Engineer: The target is a glyoxalase/bleomycin resistance protein/dioxygenase from Halobacteria, possibly just one domain of it: MVSKIDHLGILVDDIDHNRSLFERLGLEVGAVERVPAFGVEIAFIRVGESLVELVEPVGPTTDLAADLEAAGREAMLHHLAFRVDDLESQLAELRRAGVALADETPRQGAGDASVAFLERRAANGVRIELVERERDLTID

The starting binder is a nanobody of 116 residues: QLQLVESGGGLVQAGGSMRLSCAASGTFIIYSMGWHRQAPGKQRELVAKIYTDGTTYDDSVKGRFTISRDNTKNTVYLQMNSLKVEDTAVYYCAADLSPYSTNIYWGQGTQVTVSS

A model of the two together, with the target as the first chain:
């Protein structure tokens, strides 16, 4: 069951270059987390009950870096993530309903989360991620 | 950009074996690679997928098909044993470069035909 928006993912060319706007809005940008298996670095920003996730591609070999370059931008809105209570059960439900999944089983994501993406065609090109967390992130 | 080249398809008798290969071009870090198939008149369906830390198989191929990956060559293999006529399909290689990118790259497909 989807309980809330977990985060909005923003693809950035450099977390440090892009943090100042959020700080001017009165938001606190968390510590940078390295996720080598995904080829990214990530920083979270708490906004009420939800997060903003800044995602920086590490190195020129990811399609994420290519997406930014093709857009001609230093940052772009990338994906929407919904918090779910039980990711495996939710994925099983979606499979039975014929919803196309990019991740058929949960994967470990940043912020100690279990995650899975839908295929883009399932949401008409919108990138949707499902996220299960045992506890809310604290940004200190 | 990323290009996927399948090889190894063809004609085989039921009960036989076949190995498919798919090579990804370039020096990309690839989050997952896998195989899908599409039989005439049917939707494309997942056959097997391999991640950096695990594998997933469709129930219809468990125990008969094995997916493996050579990360040094960005190449994925599908060993298909105990082939059945219903395995006849066009097999497509697929790759995803990152869990944050839901843009899946596809090969052109290779025909596998299993004759009785």
């Amino acid at each position: 069951m989807v309980s809330k928006i977990d985060h909005l993912g923003i693809l950035v060319d450099d977390i440090d270059h892009n943090r100042s706007l959020f700080e001017r809005l009165g938001l606190e940008v968390g510590a940078v987390e390295r996720v080598p298996a995904f080829g990214v670095e990530i920083a979270f920003i708490r906004v009420g009950e939800s997060l903003v996730e800044l995602v920086e591609p590490v190195g020129p070999t990811t399609d994420l870096a290519a997406d930014l370059e093709a857009a001609g931008r230093e940052a772009m809105l990338h994906h929407l993530a919904f918090r779910v209570d039980d990711l495996e059960s939710q994925l099983a439900e979606l499979r039975r309903a014929g919803v196309a999944l990019a991740d058929e089983t949960p994967r470990q994501g940043a912020g100690d989360a279990s995650v899975a993406f839908l295929e883009r065609r399932a949401a008409n090109g919108v990138r949707i991620e499902l996220v299960e967390r045992e506890r809310d992130l604290t940004i200190d | 950009q990323l290009q996927l080249v399948e090889s190894g398809g063809g004609l085989v008798q039921a009960g036989g074996s076949m190995r498919l290969s798919c090579a990804a071009s370039g020096t990309f870090i690839i989050y997952s690679m896998g195989w899908h198939r599409q039989a005439p008149g049917k939707q494309r369906e997942l056959v097997a997928k391999i991640y950096t830390d695990g594998t997933t198989y469709d129930d219809s191929v468990k125990g008969r098909f094995t997916i493996s990956r050579d990360n040094t060559k960005n190449t994925v293999y599908l060993q298909m044993n105990s082939l059945k006529v219903e395995d006849t399909a066009v097999y497509y290689c697929a790759a995803d470069l990152s869990p944050y990118s839901t843009n899946i790259y596809w090969g052109q497909g290779t025909q596998v035909t299993v004759s009785s």

Which part of the target is in play?

Analyst: The site includes hydrophobic target residues such as Phe38, Val40, Leu64 and Phe117, along with charged ones, including Asp63, Asp103, Glu104, Arg95, Arg107, Arg120 and Arg127. Numbering runs sequentially along each chain and follows no antibody scheme. All structures and binding changes here are computed predictions, not laboratory measurements.

Engineer: Would Tyr31Glu, in the binder's CDR1, make a stronger or a weaker candidate?

Analyst: Weaker, by prediction. Neither the starting design nor this variant settles convincingly on the target, so contacts cannot explain the cost of trading an aromatic ring for a negative charge. Tyr31 stays.

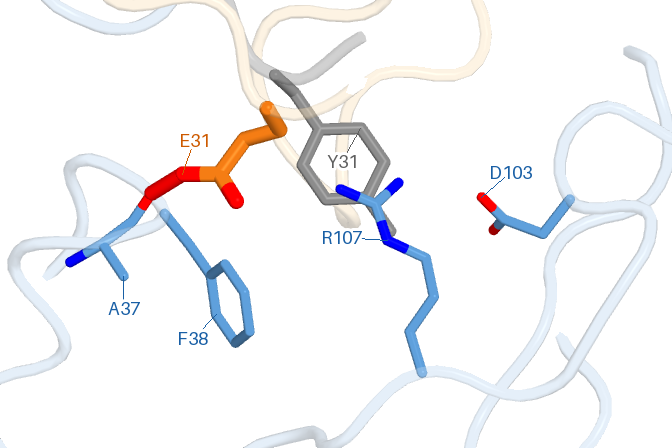
Tyr31Glu, with the old side chain in gray, the new one in orange, and target residues Ala37, Phe38, Asp103 and Arg107 in blue. The close-ups each come from a single predicted structure, whose polar contacts are dashed; the text goes by what most predictions agree on, which may be fewer bonds.

Engineer: Where does Ser98Phe, in CDR3, stand relative to the starting design?

Analyst: Behind it in predicted binding. A small polar side chain becomes a bulky hydrophobic one, but the binder's placement is uncertain with either, leaving the cause open. Ser98 is kept.

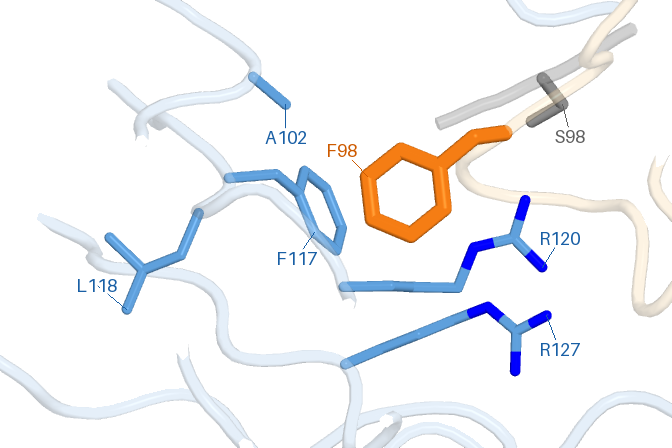
Ser98Phe, with the old binder laid onto the new pose, shown with target Ala102, Phe117, Leu118, Arg120 and Arg127.

Engineer: How does Tyr51Ala, in CDR2, affect recognition of the target?

Analyst: Predicted recognition suffers, and the substitution is dropped. Alanine removes both ring and hydroxyl, though without a dependable model of the complex I cannot point to a lost contact.

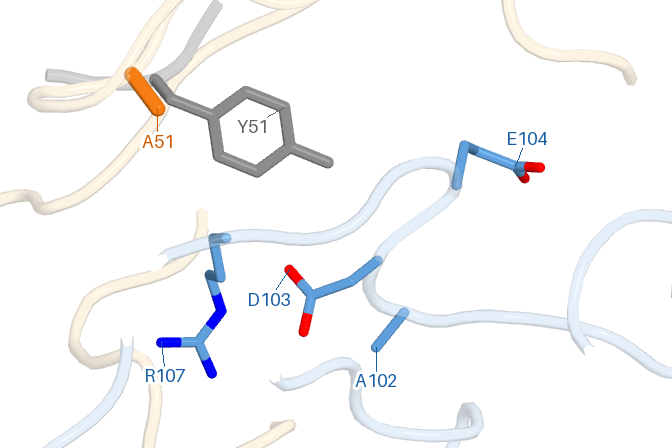
Tyr51Ala, shown with target Ala102, Asp103, Glu104 and Arg107.

Engineer: Is Tyr51Trp, at the same position, a stronger or a weaker candidate?

Analyst: Weaker, the prediction suggests. Tryptophan offers a larger aromatic surface, but how the binder sits remains unresolved, and so does the reason. The starting design is still the best design so far.

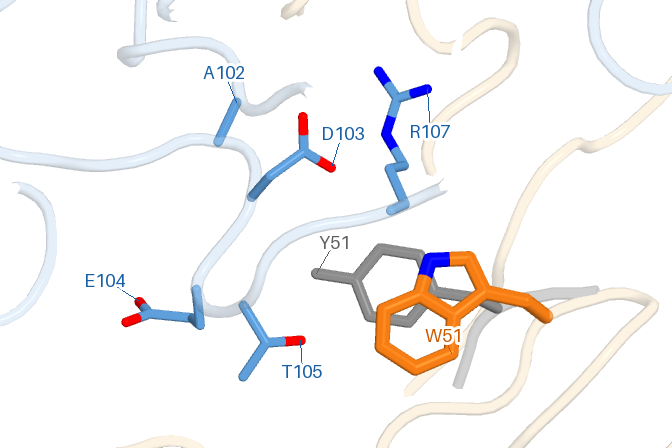
Tyr51Trp, shown with target Ala102, Asp103, Glu104, Thr105 and Arg107.

Engineer: Where does Thr56Phe, also in CDR2, place?

Analyst: Far ahead in predicted binding. With threonine there is no reliable arrangement to inspect, whereas the phenylalanine rests against target Arg95, Glu104 and Thr105. Those residues are charged or polar, but their side chains also contain carbon surfaces that a ring can cover. That packing plausibly helps seat the binder. Phe56 is carried forward.

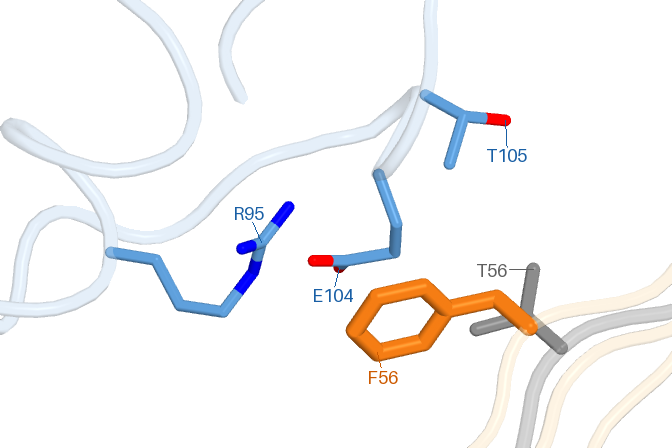
Thr56Phe, shown with target Arg95, Glu104 and Thr105.

Engineer: What does Phe28Tyr, in CDR1, do to recognition?

Analyst: It looks essentially the same in the model. Phe28 only grazes target Thr62, and tyrosine makes no consistent contact. The position seems peripheral, with little for an added hydroxyl to do, so Phe28 remains.

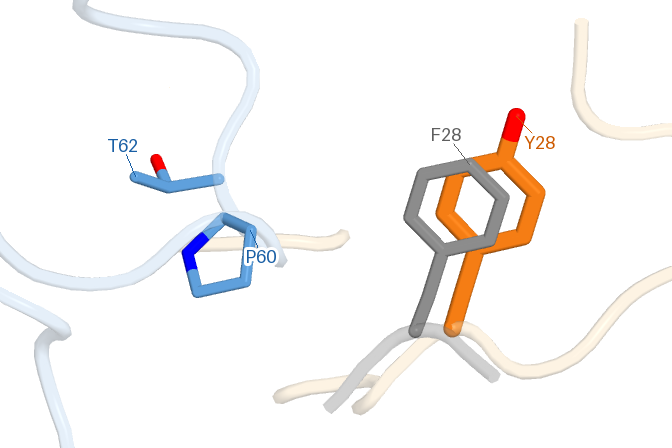
Phe28Tyr, shown with target Pro60 and Thr62.

Engineer: With Phe56 in the binder, is Tyr51Trp stronger or weaker?

Analyst: Stronger, as modelled. Tyr51 lies against target Asp103 and Arg107 and hydrogen-bonds to the backbone of Glu104. Tryptophan packs against all of these and hydrogen-bonds to Asp103 instead. Elsewhere, the binder's Asn103 gains a hydrogen bond to target Asp63.

The indole combines a broad face with an NH donor, which probably suits this patch. Since the same substitution loses ground in the starting design, its benefit depends on Phe56, perhaps because CDR2 must be seated first. Trp51 joins the best design so far.

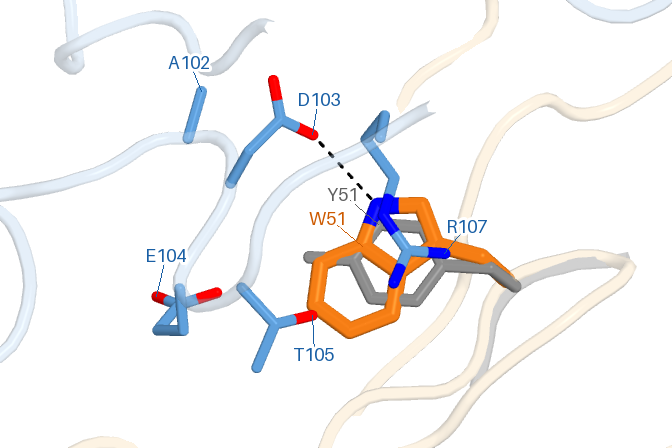
Tyr51Trp, shown with target residues Ala102 through Thr105 and Arg107.

Engineer: How does Thr102Asp, in CDR3, compare with the best design so far?

Analyst: It comes out ahead in computed binding. Threonine only brushes target Arg120 and Arg127, while aspartate forms salt bridges with them and packs against Arg120. A negative charge beside these arginines is the likely benefit. The binder's Asp53 also gains a hydrogen bond to the backbone of target Gln108. Asp102 is carried forward.

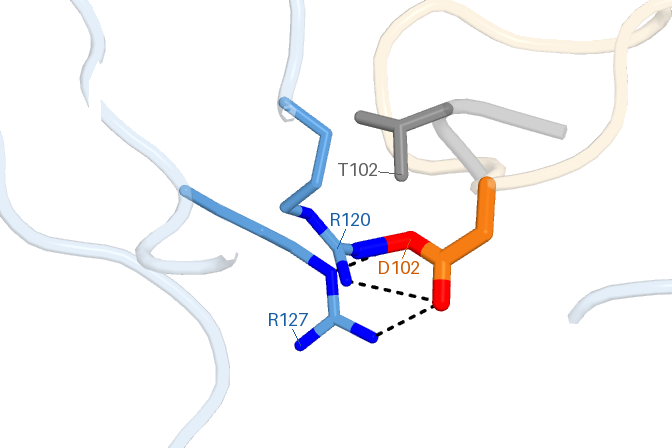
Thr102Asp, shown with target Arg120 and Arg127.

Engineer: In that design, how does the reversal Trp51Tyr affect recognition?

Analyst: Recognition is predicted to suffer. Tyrosine recovers its hydrogen bond to the target's Glu104 backbone and still meets Arg107, but gives up the hydrogen bond to Asp103 and the packing against Asp103 and Glu104. Binder Asp53 also loses its bond to target Gln108, and binder Phe56 its contact with target Arg95. The larger ring may therefore support its neighbours too. Trp51 stays.

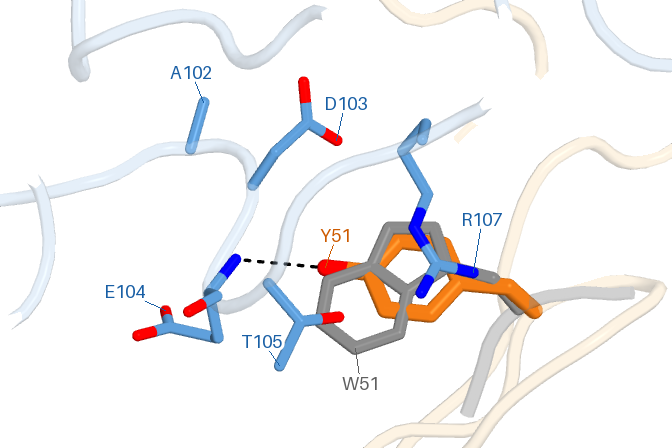
Trp51Tyr, shown with target Ala102, Asp103, Glu104, Thr105 and Arg107.

Engineer: Would Tyr31Val, in CDR1, bind more strongly or more weakly?

Analyst: Far more weakly, according to the prediction. Tyr31 spans target Phe38 and Asp103 and hydrogen-bonds to the latter, while valine reaches only Phe38. Binder Trp51 also loses its hold on target Asp103 and Glu104.

Some contacts appear: binder Phe28 meets target Thr62 and Asp63, and binder Ile29 forms a backbone-to-backbone hydrogen bond with target Thr61. They evidently do not compensate. Valine seems to lack the reach and polar tip needed here, and Tyr31 is kept.

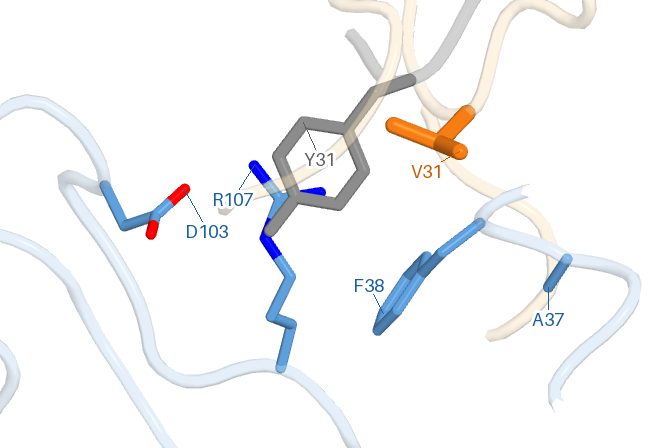
Tyr31Val, shown with target Ala37, Phe38, Asp103 and Arg107.

Engineer: Where does Trp51Met stand against the best design so far?

Analyst: Far behind in modelled binding. Tryptophan engages target Asp103, Glu104 and Arg107, but methionine finds no lasting partner. Binder Tyr31 loses its contacts with target Asp103, and binder Lys49 its salt bridge to target Glu104, although binder Pro99 picks up target Arg107. Hydrophobicity alone appears insufficient, with a flexible chain standing in poorly for a flat ring that can donate a hydrogen bond. Trp51 remains.

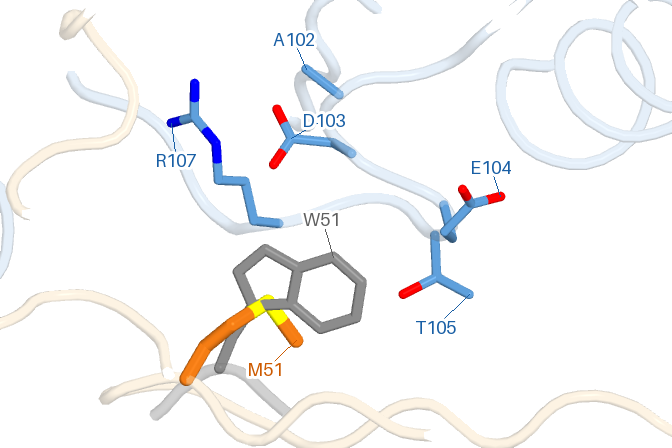
Trp51Met, shown with target Ala102, Asp103, Glu104, Thr105 and Arg107.

Engineer: What is the effect of Asp53Tyr, in CDR2, on recognition?

Analyst: Predicted recognition suffers greatly. Aspartate makes a salt bridge with target Arg107 and a hydrogen bond to the backbone of Gln108. With tyrosine, the binder can no longer be placed reliably. Either lost charge or added bulk could be responsible, and Asp53 is retained.

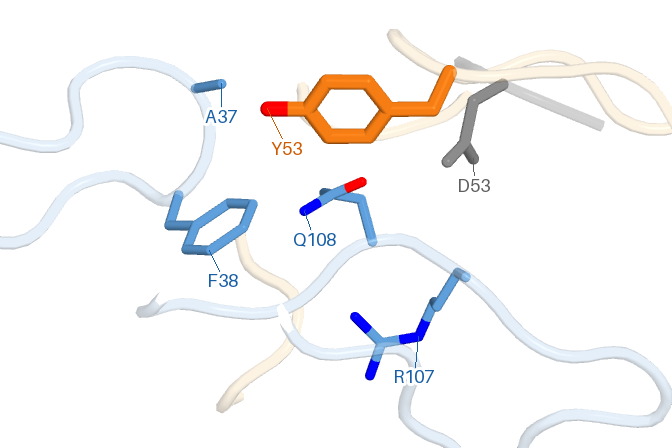
Asp53Tyr, shown with target Ala37, Phe38, Arg107 and Gln108.

Engineer: And is Asp53Gly a stronger or a weaker candidate?

Analyst: Much weaker, by prediction, so it is set aside. Glycine removes the carboxylate that pairs with target Arg107, and the complex again becomes uncertain. Because glycine adds no bulk, crowding cannot explain both variants. Loss of the aspartate's interactions is the simplest shared explanation.

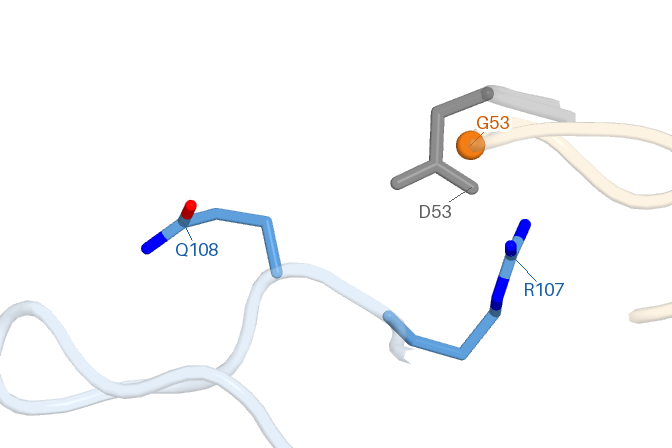
Asp53Gly, with the variant laid onto the earlier design's pose, shown with target Arg107 and Gln108.

Engineer: Where does Ile29Met, in CDR1, rank?

Analyst: About level with the best design so far in predicted binding. Isoleucine skims target Pro36 and Thr61, and methionine is similarly light against Pro36 and Gly39. Hydrogen bonds from binder Asp53 and Ser98 to the target backbone, at Gln108 and Phe38 respectively, disappear without an evident penalty. That suggests the salt bridge may be the more important part of what Asp53 does. Ile29 stays.

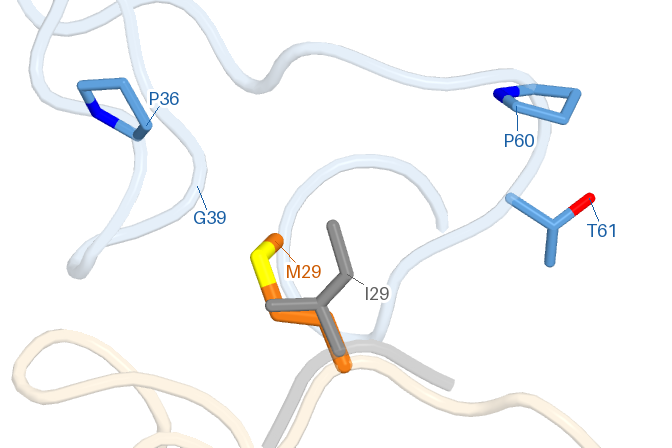
Ile29Met, shown with target Pro36, Gly39, Pro60 and Thr61.

Engineer: How does Tyr31Met affect recognition?

Analyst: Computed recognition falls sharply. Tyrosine's contacts with target Phe38 and Asp103 give way to a complex too uncertain to interpret. Methionine is longer than valine, so length alone seems not to suffice. Glutamate, valine and methionine all lack the hydroxyl-bearing ring, which is probably what this position needs. Tyr31 is kept.

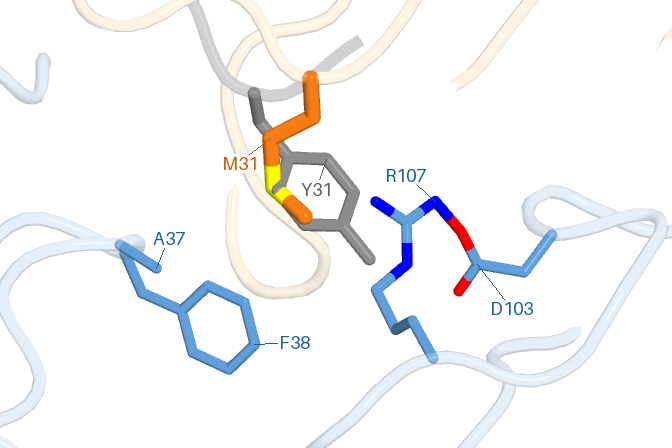
Tyr31Met, shown with target Ala37, Phe38, Asp103 and Arg107.

Engineer: Which design is best overall?

Analyst: The one carrying Tyr51Trp, Thr56Phe and Thr102Asp. It ranks far above the start in predicted binding, with moderate confidence in its modelled interface. Its sequence is: QLQLVESGGGLVQAGGSMRLSCAASGTFIIYSMGWHRQAPGKQRELVAKIWTDGTFYDDSVKGRFTISRDNTKNTVYLQMNSLKVEDTAVYYCAADLSPYSDNIYWGQGTQVTVSS

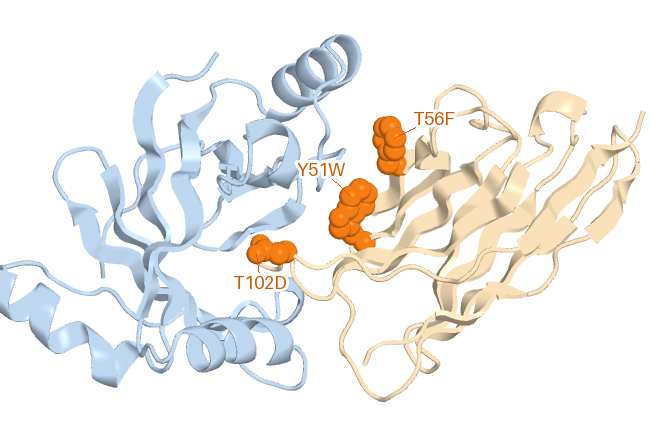
The whole final complex, with the target in pale blue, the binder in pale orange, and the side chains that differ from the start as orange spheres.

Engineer: So what does this target want from a binder?

Analyst: The predictions favor aromatic side chains around the target's Asp103 and Glu104. Binder Phe56 covers target Arg95 and Glu104. With it present, tryptophan is preferred at binder position 51, where it hydrogen-bonds to target Asp103, as does binder Tyr31. They also favor complementary charges, with binder Asp53 facing target Arg107 and binder Asp102 facing target Arg120 and Arg127.

Other modelled contacts come from positions that no variant changes, so their importance is less certain. In CDR3, Tyr100 nestles among target Phe38, Val40, Val55, Leu64, His78, His79 and Phe117. Binder Pro99 meets target Phe38 and Phe117, and binder Ser101 hydrogen-bonds to target Asp63. Target Glu104 receives a salt bridge from binder Lys49 and packing from framework Leu46.

The predictions argue against removing the rings at binder positions 31 and 51, giving up the aspartate at 53 and, at least in the starting design, putting phenylalanine at 98. Conservative substitutions at 28 and 29 make little difference. What they favor overall is aromatic packing, with hydrogen-bond donors directed at the target's Asp103 and acidic side chains opposite its Arg107, Arg120 and Arg127.